A minibinder against a DnaA N-terminal domain-containing protein from Oceanobacillus

The target was a DnaA N-terminal domain-containing protein from Oceanobacillus, and the starting binder was a 79-residue design with three helices.

Target sequence: MGIWQKVLEKISYQISKPSFDTWFKKTTAEFVEDALTVYSSSEFTIDWLKEKYSTLIAESVKEVTGEDYSIHFEVTEENEKLASIFPNAYFESSPNDTDSISRLERKIDRLEQKIQQLINVKRLDERAEQLEERISKLEEKVK

Starting binder sequence: SDDAKEEIASIVKSIRESLAVVREIVKESDDGEYAARVESLLDFIEAQLDLIEQMLEDGDSVEDLIDMLKPVIFNVRKL

Computed backbone of the complex, before any changes:
């Protein structure tokens, strides 16, 4: 049983089975020097592991290995393996992005779209905050 | 705790309604790369919600349902 599998076993006892199956079960990891890199094919899984589980991972690794490792996270996608060189060539180069055809009507339509987008973003953020409050209240009741 | 599971189902419904609004915004976007990334996140959130609904049908505990809701909200706020 590899070191990462032993770490995963310890983590599985610390969190719920749905959480472990969702976030950890399909991960892999690589130990190089004093660093551990955790891999997942989903960038969203990586984001959540960083947000919620960095400390748990570090503690579990220390329990298994006896050593402190710096914890890193990476997405395992085909493009990242082929692009070991960071892709600086993805710069946007659109020097003529709007002014070649100046029409007042189009400017008005674009401003209206931008205003509506800003209104929708604010409303979405307010809804997310309300949902967080509802979840927090629910969590208190379960205790 | 039937009240708690009903509240969780209501929260899931509210989230799906919010996602529908975001999909309409993305359809109107001029930025194809931004739209593709947001659609990928929306698809991931929908899959998370599908899992939570399956957990509700399976009778999973309210604590486990809440634990699975937290990453959903985290991702919704990234929109």
């Amino acid at each position: 049983m590899g070191i990462w599998q032993k770490v995963l076993e310890k983590i599985s006892y610390q969190i719920s089975k749905p959480s472990f199956d969702t976030w950890f079960k399909k991960t892999t990891a690589e130990f190089v020097e004093d660093a551990l890199t955790v891999y997942s094919s989903s960038e969203f899984t990586i984001d959540w592991l960083k947000e919620k589980y960095s400390t748990l991972i570090a503690e579990s690794v220390k329990e298994v290995t006896g050593e402190d490792y710096s914890i890193h996270f990476e997405v395992t996608e085909e493009n990242e393996k082929l692009a070991s060189i960071f892709p600086n060539a993805y710069f946007e180069s659109s020097p003529n992005d709007t002014d070649s055809i100046s029409r007042l009507e189009r400017k008005i339509d674009r401003l209206e779209q931008k205003i509506q987008q800003l209104i929708n973003v604010k409303r979405l953020d307010e809804r997310a905050e309300q949902l967080e409050e509802r979840i927090s209240k629910l969590e208190e009741k379960v205790k | 705790s039937d009240d708690a599971k009903e509240e969780i189902a209501s929260i899931v419904k509210s989230i799906r309604e919010s996602l529908a609004v975001v999909r309409e915004i993305v359809k109107e976007s001029d930025d194809g790369e931004y739209a593709a990334r947001v659609e990928s996140l929306l698809d991931f959130i929908e899959a998370q919600l599908d899992l939570i609904e399956q957990m509700l049908e399976d009778g999973d505990s309210v604590e486990d349902l809440i634990d699975m809701l937290k990453p959903v909200i985290f991702n919704v706020r990234k929109l």

The site was mostly helical and drew on two parts of the target. One included P18, T22, the aromatic residues W23, F44 and W48, and the acidic D47 and E51. The other ran from Q117 to V142, where leucines and an isoleucine lay among charged side chains. All structures and binding effects described here were computed, and none was measured. Each variant was built on and compared with the reference, meaning the best design up to that point.

1. I8L+R37N+F74K was predicted to destabilize the complex greatly. In the reference, binder I8 rested against target L138, binder R37 had no persistent partner, and binder F74 lay against target D47, W48 and E51. The variant could not be placed reliably on the target, so its contacts were unknown. Removing an aromatic ring from beside W48 was a plausible cost, but the three mutations were not separated.

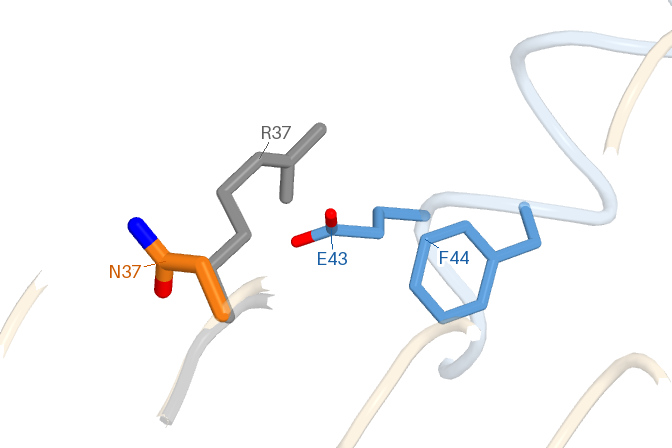
R37N near target E43 and F44, with the variant overlaid on the earlier pose; in the close-ups the old side chain is gray, the new one orange and target residues blue. In every panel, a dashed line is a polar contact in that particular model; the text counts only contacts that most of the models share.

2. I25D was predicted to stabilize the complex. The isoleucine, in binder helix 1, had simply leaned on target N120, whereas aspartate formed a hydrogen bond with it. A carboxylate can accept a bond from an asparagine amide, which probably made it the more suitable neighbor. Binder L79 also came into contact with target L124. This variant became the reference.

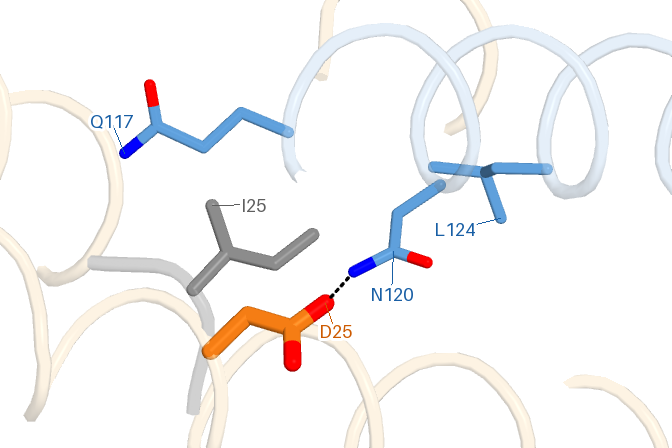
I25D with target Q117, N120 and L124.

3. P71G was predicted to cause a large loss of stability. In binder helix 3, the proline ring had nestled against target W23 and W48, while glycine only grazed W48. Binder M68 also lost target P18, although binder R37 gained a salt bridge to target E43. Proline offers a compact, rigid surface to tryptophan rings, and glycine probably gave up both that fit and the restraint on the backbone.

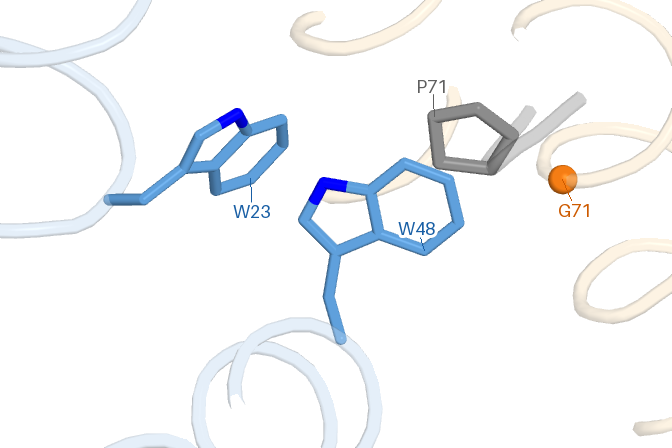
P71G with target W23 and W48.

4. For L41S+D67Y+K78R, the prediction was a strongly destabilized complex. Serine at binder position 41 still touched target F44, though with less nonpolar surface than leucine. Binder D67 had only brushed target S19, and its replacement hydrogen-bonded to target Y53. Arginine at binder position 78 stayed against target D47 but lacked the lysine's salt bridge. Other contacts shifted in both directions, and no single mutation could be blamed.

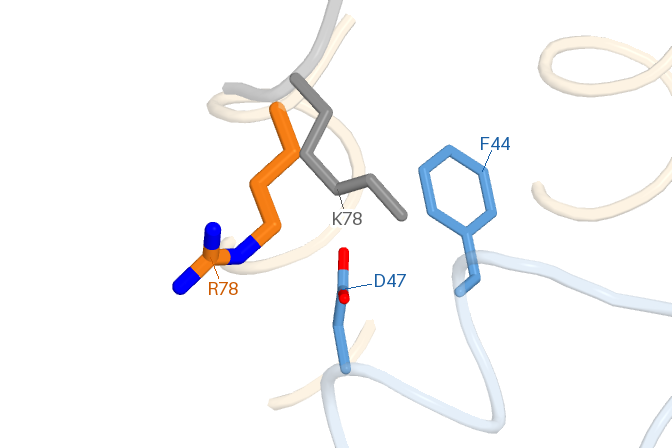
K78R with target F44 and D47.

5. K78E alone was predicted to destabilize the complex. The lysine, near the end of binder helix 3, had formed a salt bridge with target D47, and glutamate found no lasting partner. The loss of that pairing, repulsion from the acidic target surface, or both could account for the result.

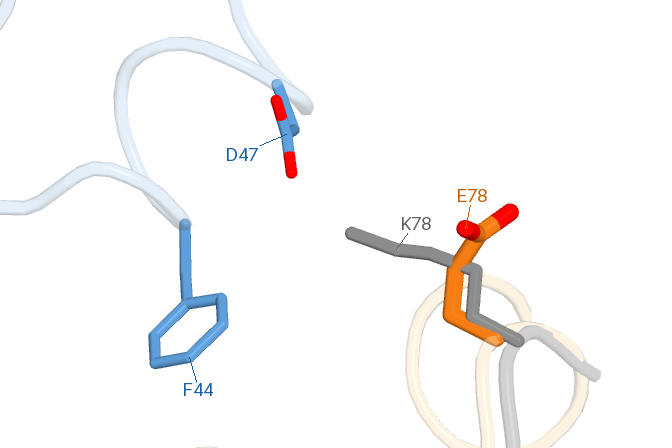
K78E with target F44 and D47.

6. L41V+F44Y+L51K, all in binder helix 2, lowered the predicted stability of the complex. Valine kept the leucine's contact with target F44. Binder F44 had reached both target W23 and target F44, but tyrosine kept only the latter. Position 51 of the binder remained at the fringe of target T22. Poorer coverage of the aromatic patch was one possible cause, though the added charge or the contacts lost by binder E63 and R77 could also have mattered.

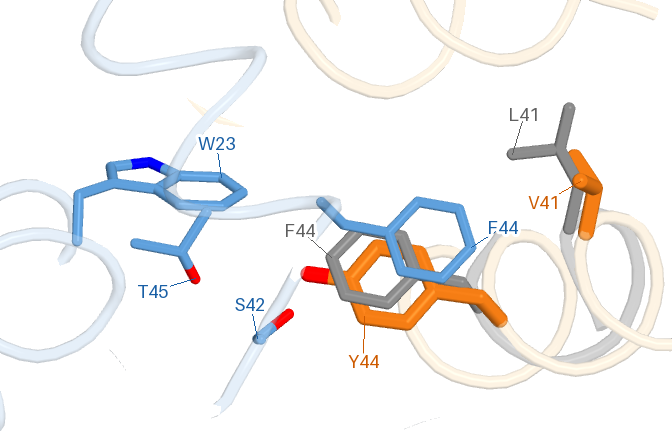
F44Y and L41V with target W23, S42, F44 and T45.

7. A4D+K70N+N75F was predicted to stabilize the complex. In binder helix 1, A4 had hardly reached target L138, whereas aspartate lay against it and formed a salt bridge with target K141. In helix 3, K70N exchanged a salt bridge to target E139 for a hydrogen bond. Binder N75 had no regular partner, but phenylalanine settled against target W23, F44 and W48. Binder K78 lost its salt bridge to target D47. The new aromatic packing and ion pair were both plausible sources of the gain, and all three mutations passed together into the new reference.

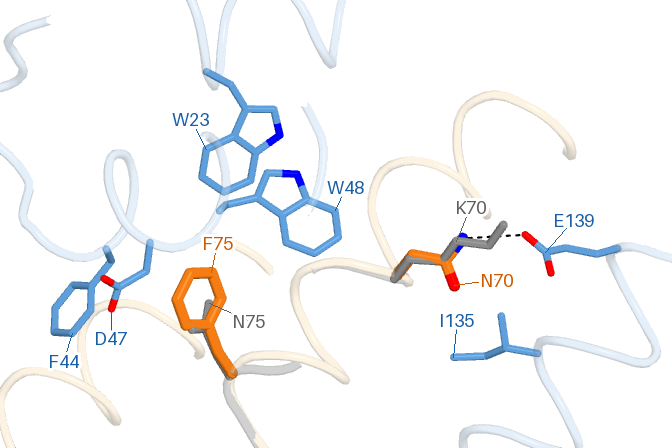
K70N and N75F with target W23, F44, D47, W48, I135 and E139.

8. S40R left the predicted stability essentially unchanged. The serine, in binder helix 2, had only skimmed target F44. Arginine lay against that ring and formed a salt bridge with target E43, but these contacts may have repaid little more than the cost of ordering and desolvating a long, charged side chain. The mutation was not kept.

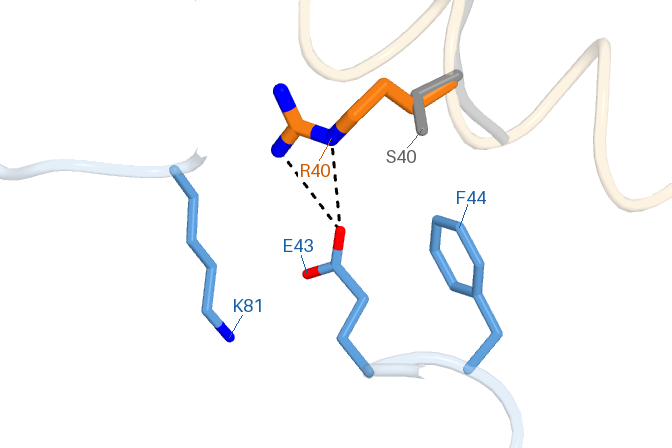
S40R with target E43, F44 and K81.

9. S14E was also predicted to be about neutral. In binder helix 1, serine had made glancing contact with target R127, L131 and R134. Glutamate formed salt bridges with both arginines and rested on the leucine, and binder E17 and R77 gained salt bridges too. However, binder V22 lost target L124 and binder E63 lost target V142, which may have offset the gains. The reference stayed as it was.

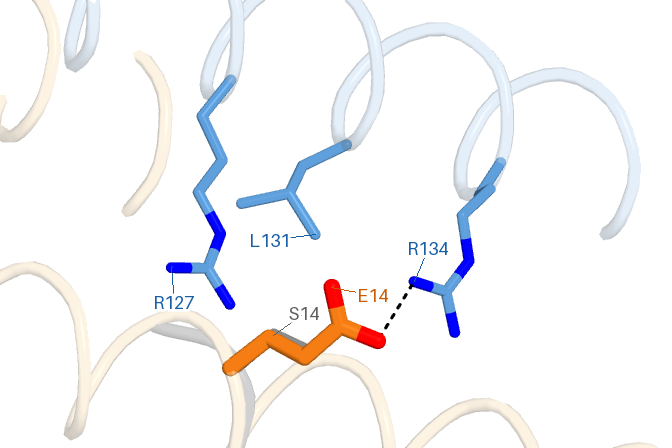
S14E with target R127, L131 and R134.

10. With P71Y, the complex was predicted to be far less stable. Tyrosine touched target W23 and W48, as proline had, but binder M68 came away from target P18 and T22. The larger ring probably could not occupy the proline's place without disturbing the neighboring packing.

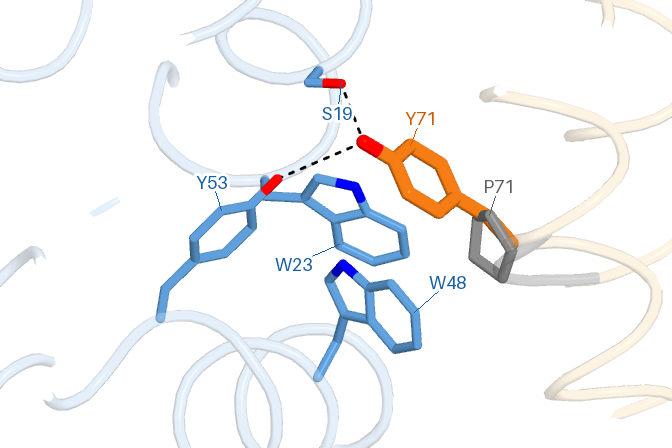
P71Y with target S19, W23, W48 and Y53.

11. S29N had no appreciable predicted effect and was not adopted. The position lay in the loop after binder helix 1, and asparagine, like serine, only just reached target Q117. Its amide gained no hydrogen bond to the target.

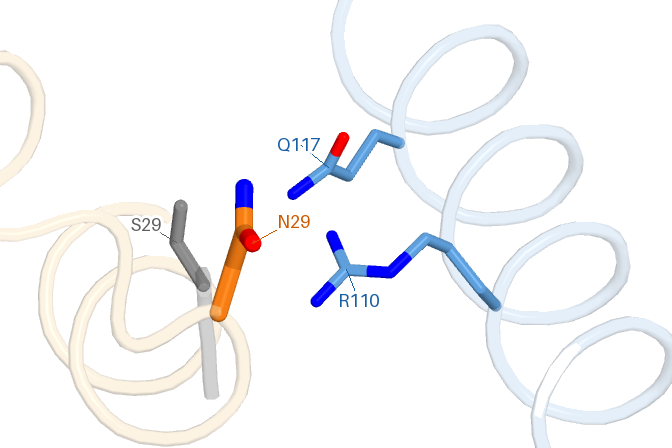
S29N with target R110 and Q117.

12. S29V likewise left the complex about as stable as the reference in the prediction. Valine made the same marginal contact with target Q117. Since neither a polar nor a nonpolar replacement mattered, this position appeared to be peripheral, and serine remained.

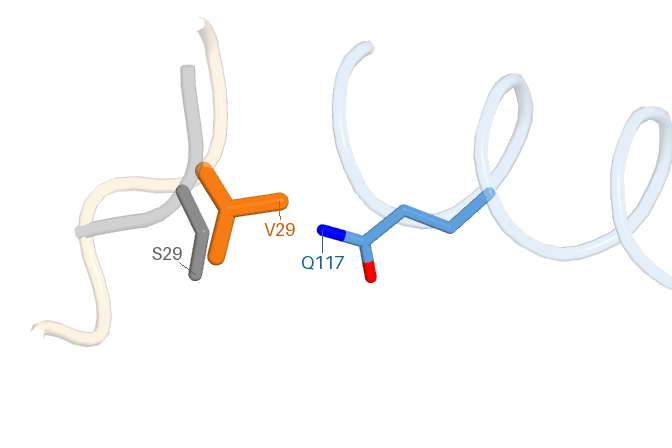
S29V with target Q117.

13. I8V+D30P+S40R made little difference to predicted stability. The shorter valine in binder helix 1 largely withdrew from target L138, and binder loop position 30 had no consistent partner as either aspartate or proline. Binder R40 again paired with target E43 and lay on target F44. Because S40R alone had been neutral, the other two mutations seemed tolerable in this setting, but none was carried forward.

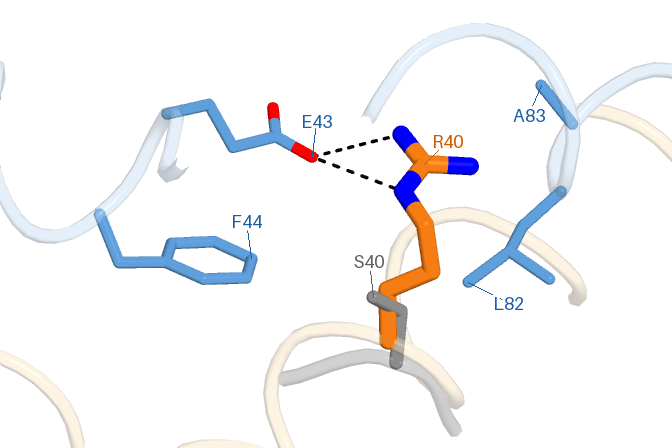
S40R with target E43, F44, L82 and A83.

14. M55W+D60L+P71M was predicted to destabilize the complex severely. Tryptophan in binder helix 2 kept the methionine's contact with target P18, and leucine in the following loop pressed on P18 where aspartate had scarcely reached it. Binder M71 still touched target W23 and W48, and binder D64 gained a hydrogen bond to target S16. As with P71Y, however, binder M68 lost target P18 and T22. The resemblance pointed to the proline replacement, although crowding around P18 could also have contributed.

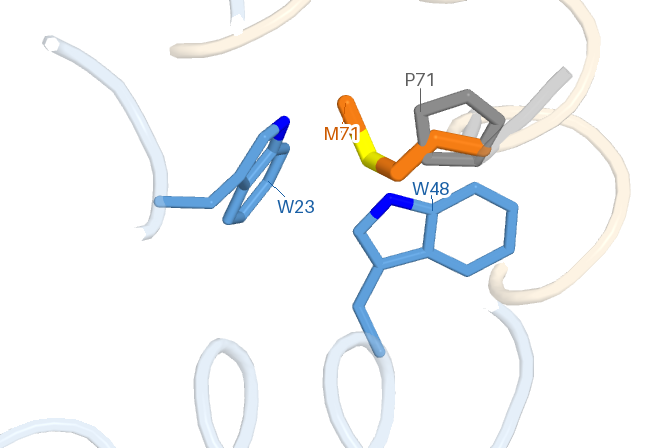
P71M with target W23 and W48.

15. A large predicted destabilization followed F44W+I66K+I73V. Tryptophan in binder helix 2 preserved the contacts with target W23 and F44. In helix 3, lysine kept the contacts of I66 with target L138 and E139, reached target I135, and added a salt bridge to E139. Valine at position 73 retained target E132 and touched A128, but lost L131 and I135. Thinner hydrophobic packing and a charge placed among nonpolar residues were reasonable explanations, though neither was tested alone.

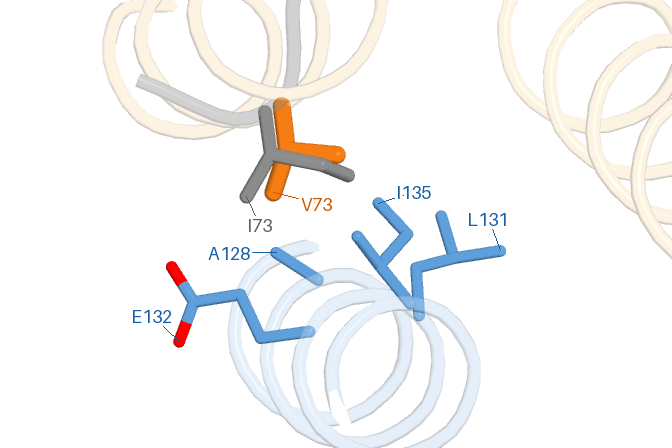
I73V with target A128, L131, E132 and I135.

16. P71E was predicted to destabilize the complex markedly. Glutamate kept the proline's contacts with target W23 and W48 and added hydrogen bonds to target S19 and W23, while binder E63 lost target V142 and binder F74 lost target D47. Burying a carboxylate may have been costly. Since small, aromatic and acidic replacements had each fared badly on their own, the broader inference was that the site depended on proline's particular shape and rigidity.

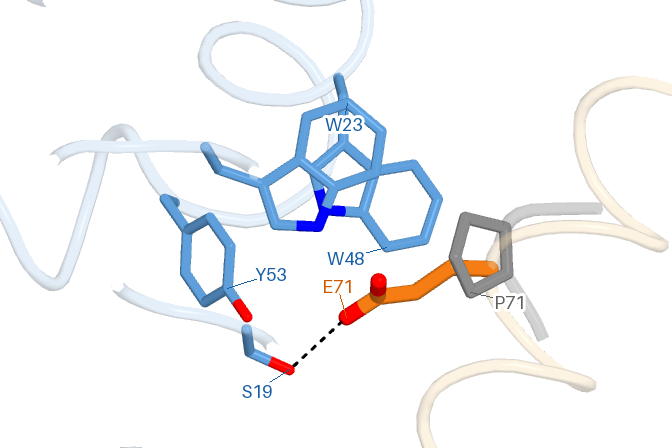
P71E with target S19, W23, W48 and Y53.

17. E7M+I11D+K78H gave a complex of lower predicted stability. In binder helix 1, methionine merely touched target R134, giving up the glutamate's salt bridge to it and the contact with target L138. Aspartate at position 11 took over the pairing with R134 and touched target L131, but lost the isoleucine's contact with target I135. In helix 3, histidine did not maintain the lysine's contact with target D47. Binder S14 and S18 gained contacts, while I8, S10 and V22 lost theirs. Relocating the salt bridge may have unsettled the packing of helix 1, but the individual effects were unresolved.

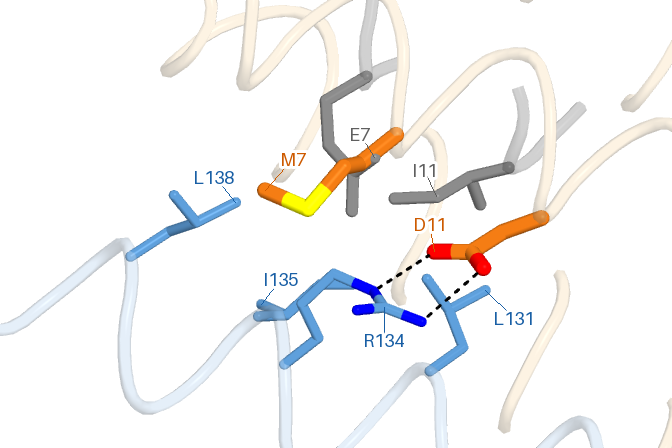
I11D and E7M with target L131, R134, I135 and L138.

The best design overall was variant 7, which carried A4D+I25D+K70N+N75F. Its modelled interface was well defined, and it was predicted to form a far more stable complex than the starting binder.

Final binder sequence: SDDDKEEIASIVKSIRESLAVVREDVKESDDGEYAARVESLLDFIEAQLDLIEQMLEDGDSVEDLIDMLNPVIFFVRKL

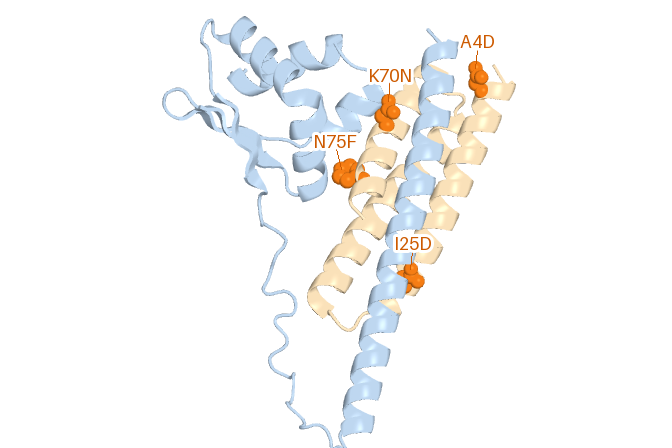
The whole final complex, with the target pale blue, the binder pale orange and side chains that differ from the start as orange spheres.

The predictions favored a binder that covered the target's aromatic patch with closely fitting nonpolar side chains. Proline at binder position 71, against target W23 and W48, was the clearest requirement, and it was accompanied by L41 and phenylalanines at 44, 74 and 75. Binder M68 covered target P18 and T22, while binder I11, I66, L69 and I73 lay along target L131, I135 and L138. Evidence for these supporting positions came from combined mutations or from contacts alone.

Among polar contacts, the predictions favored aspartate at binder position 25 beside target N120. The best design also paired binder D4 with target K141, E7 with R134, N70 with E139, and R77 with D125 and E132. The changes to avoid were replacement of binder P71, an acidic residue at 78 beside target D47 and, less certainly, smaller or charged residues in the hydrophobic contacts. Extra salt bridges from binder positions 14 and 40, and changes at loop position 29, offered no predicted advantage.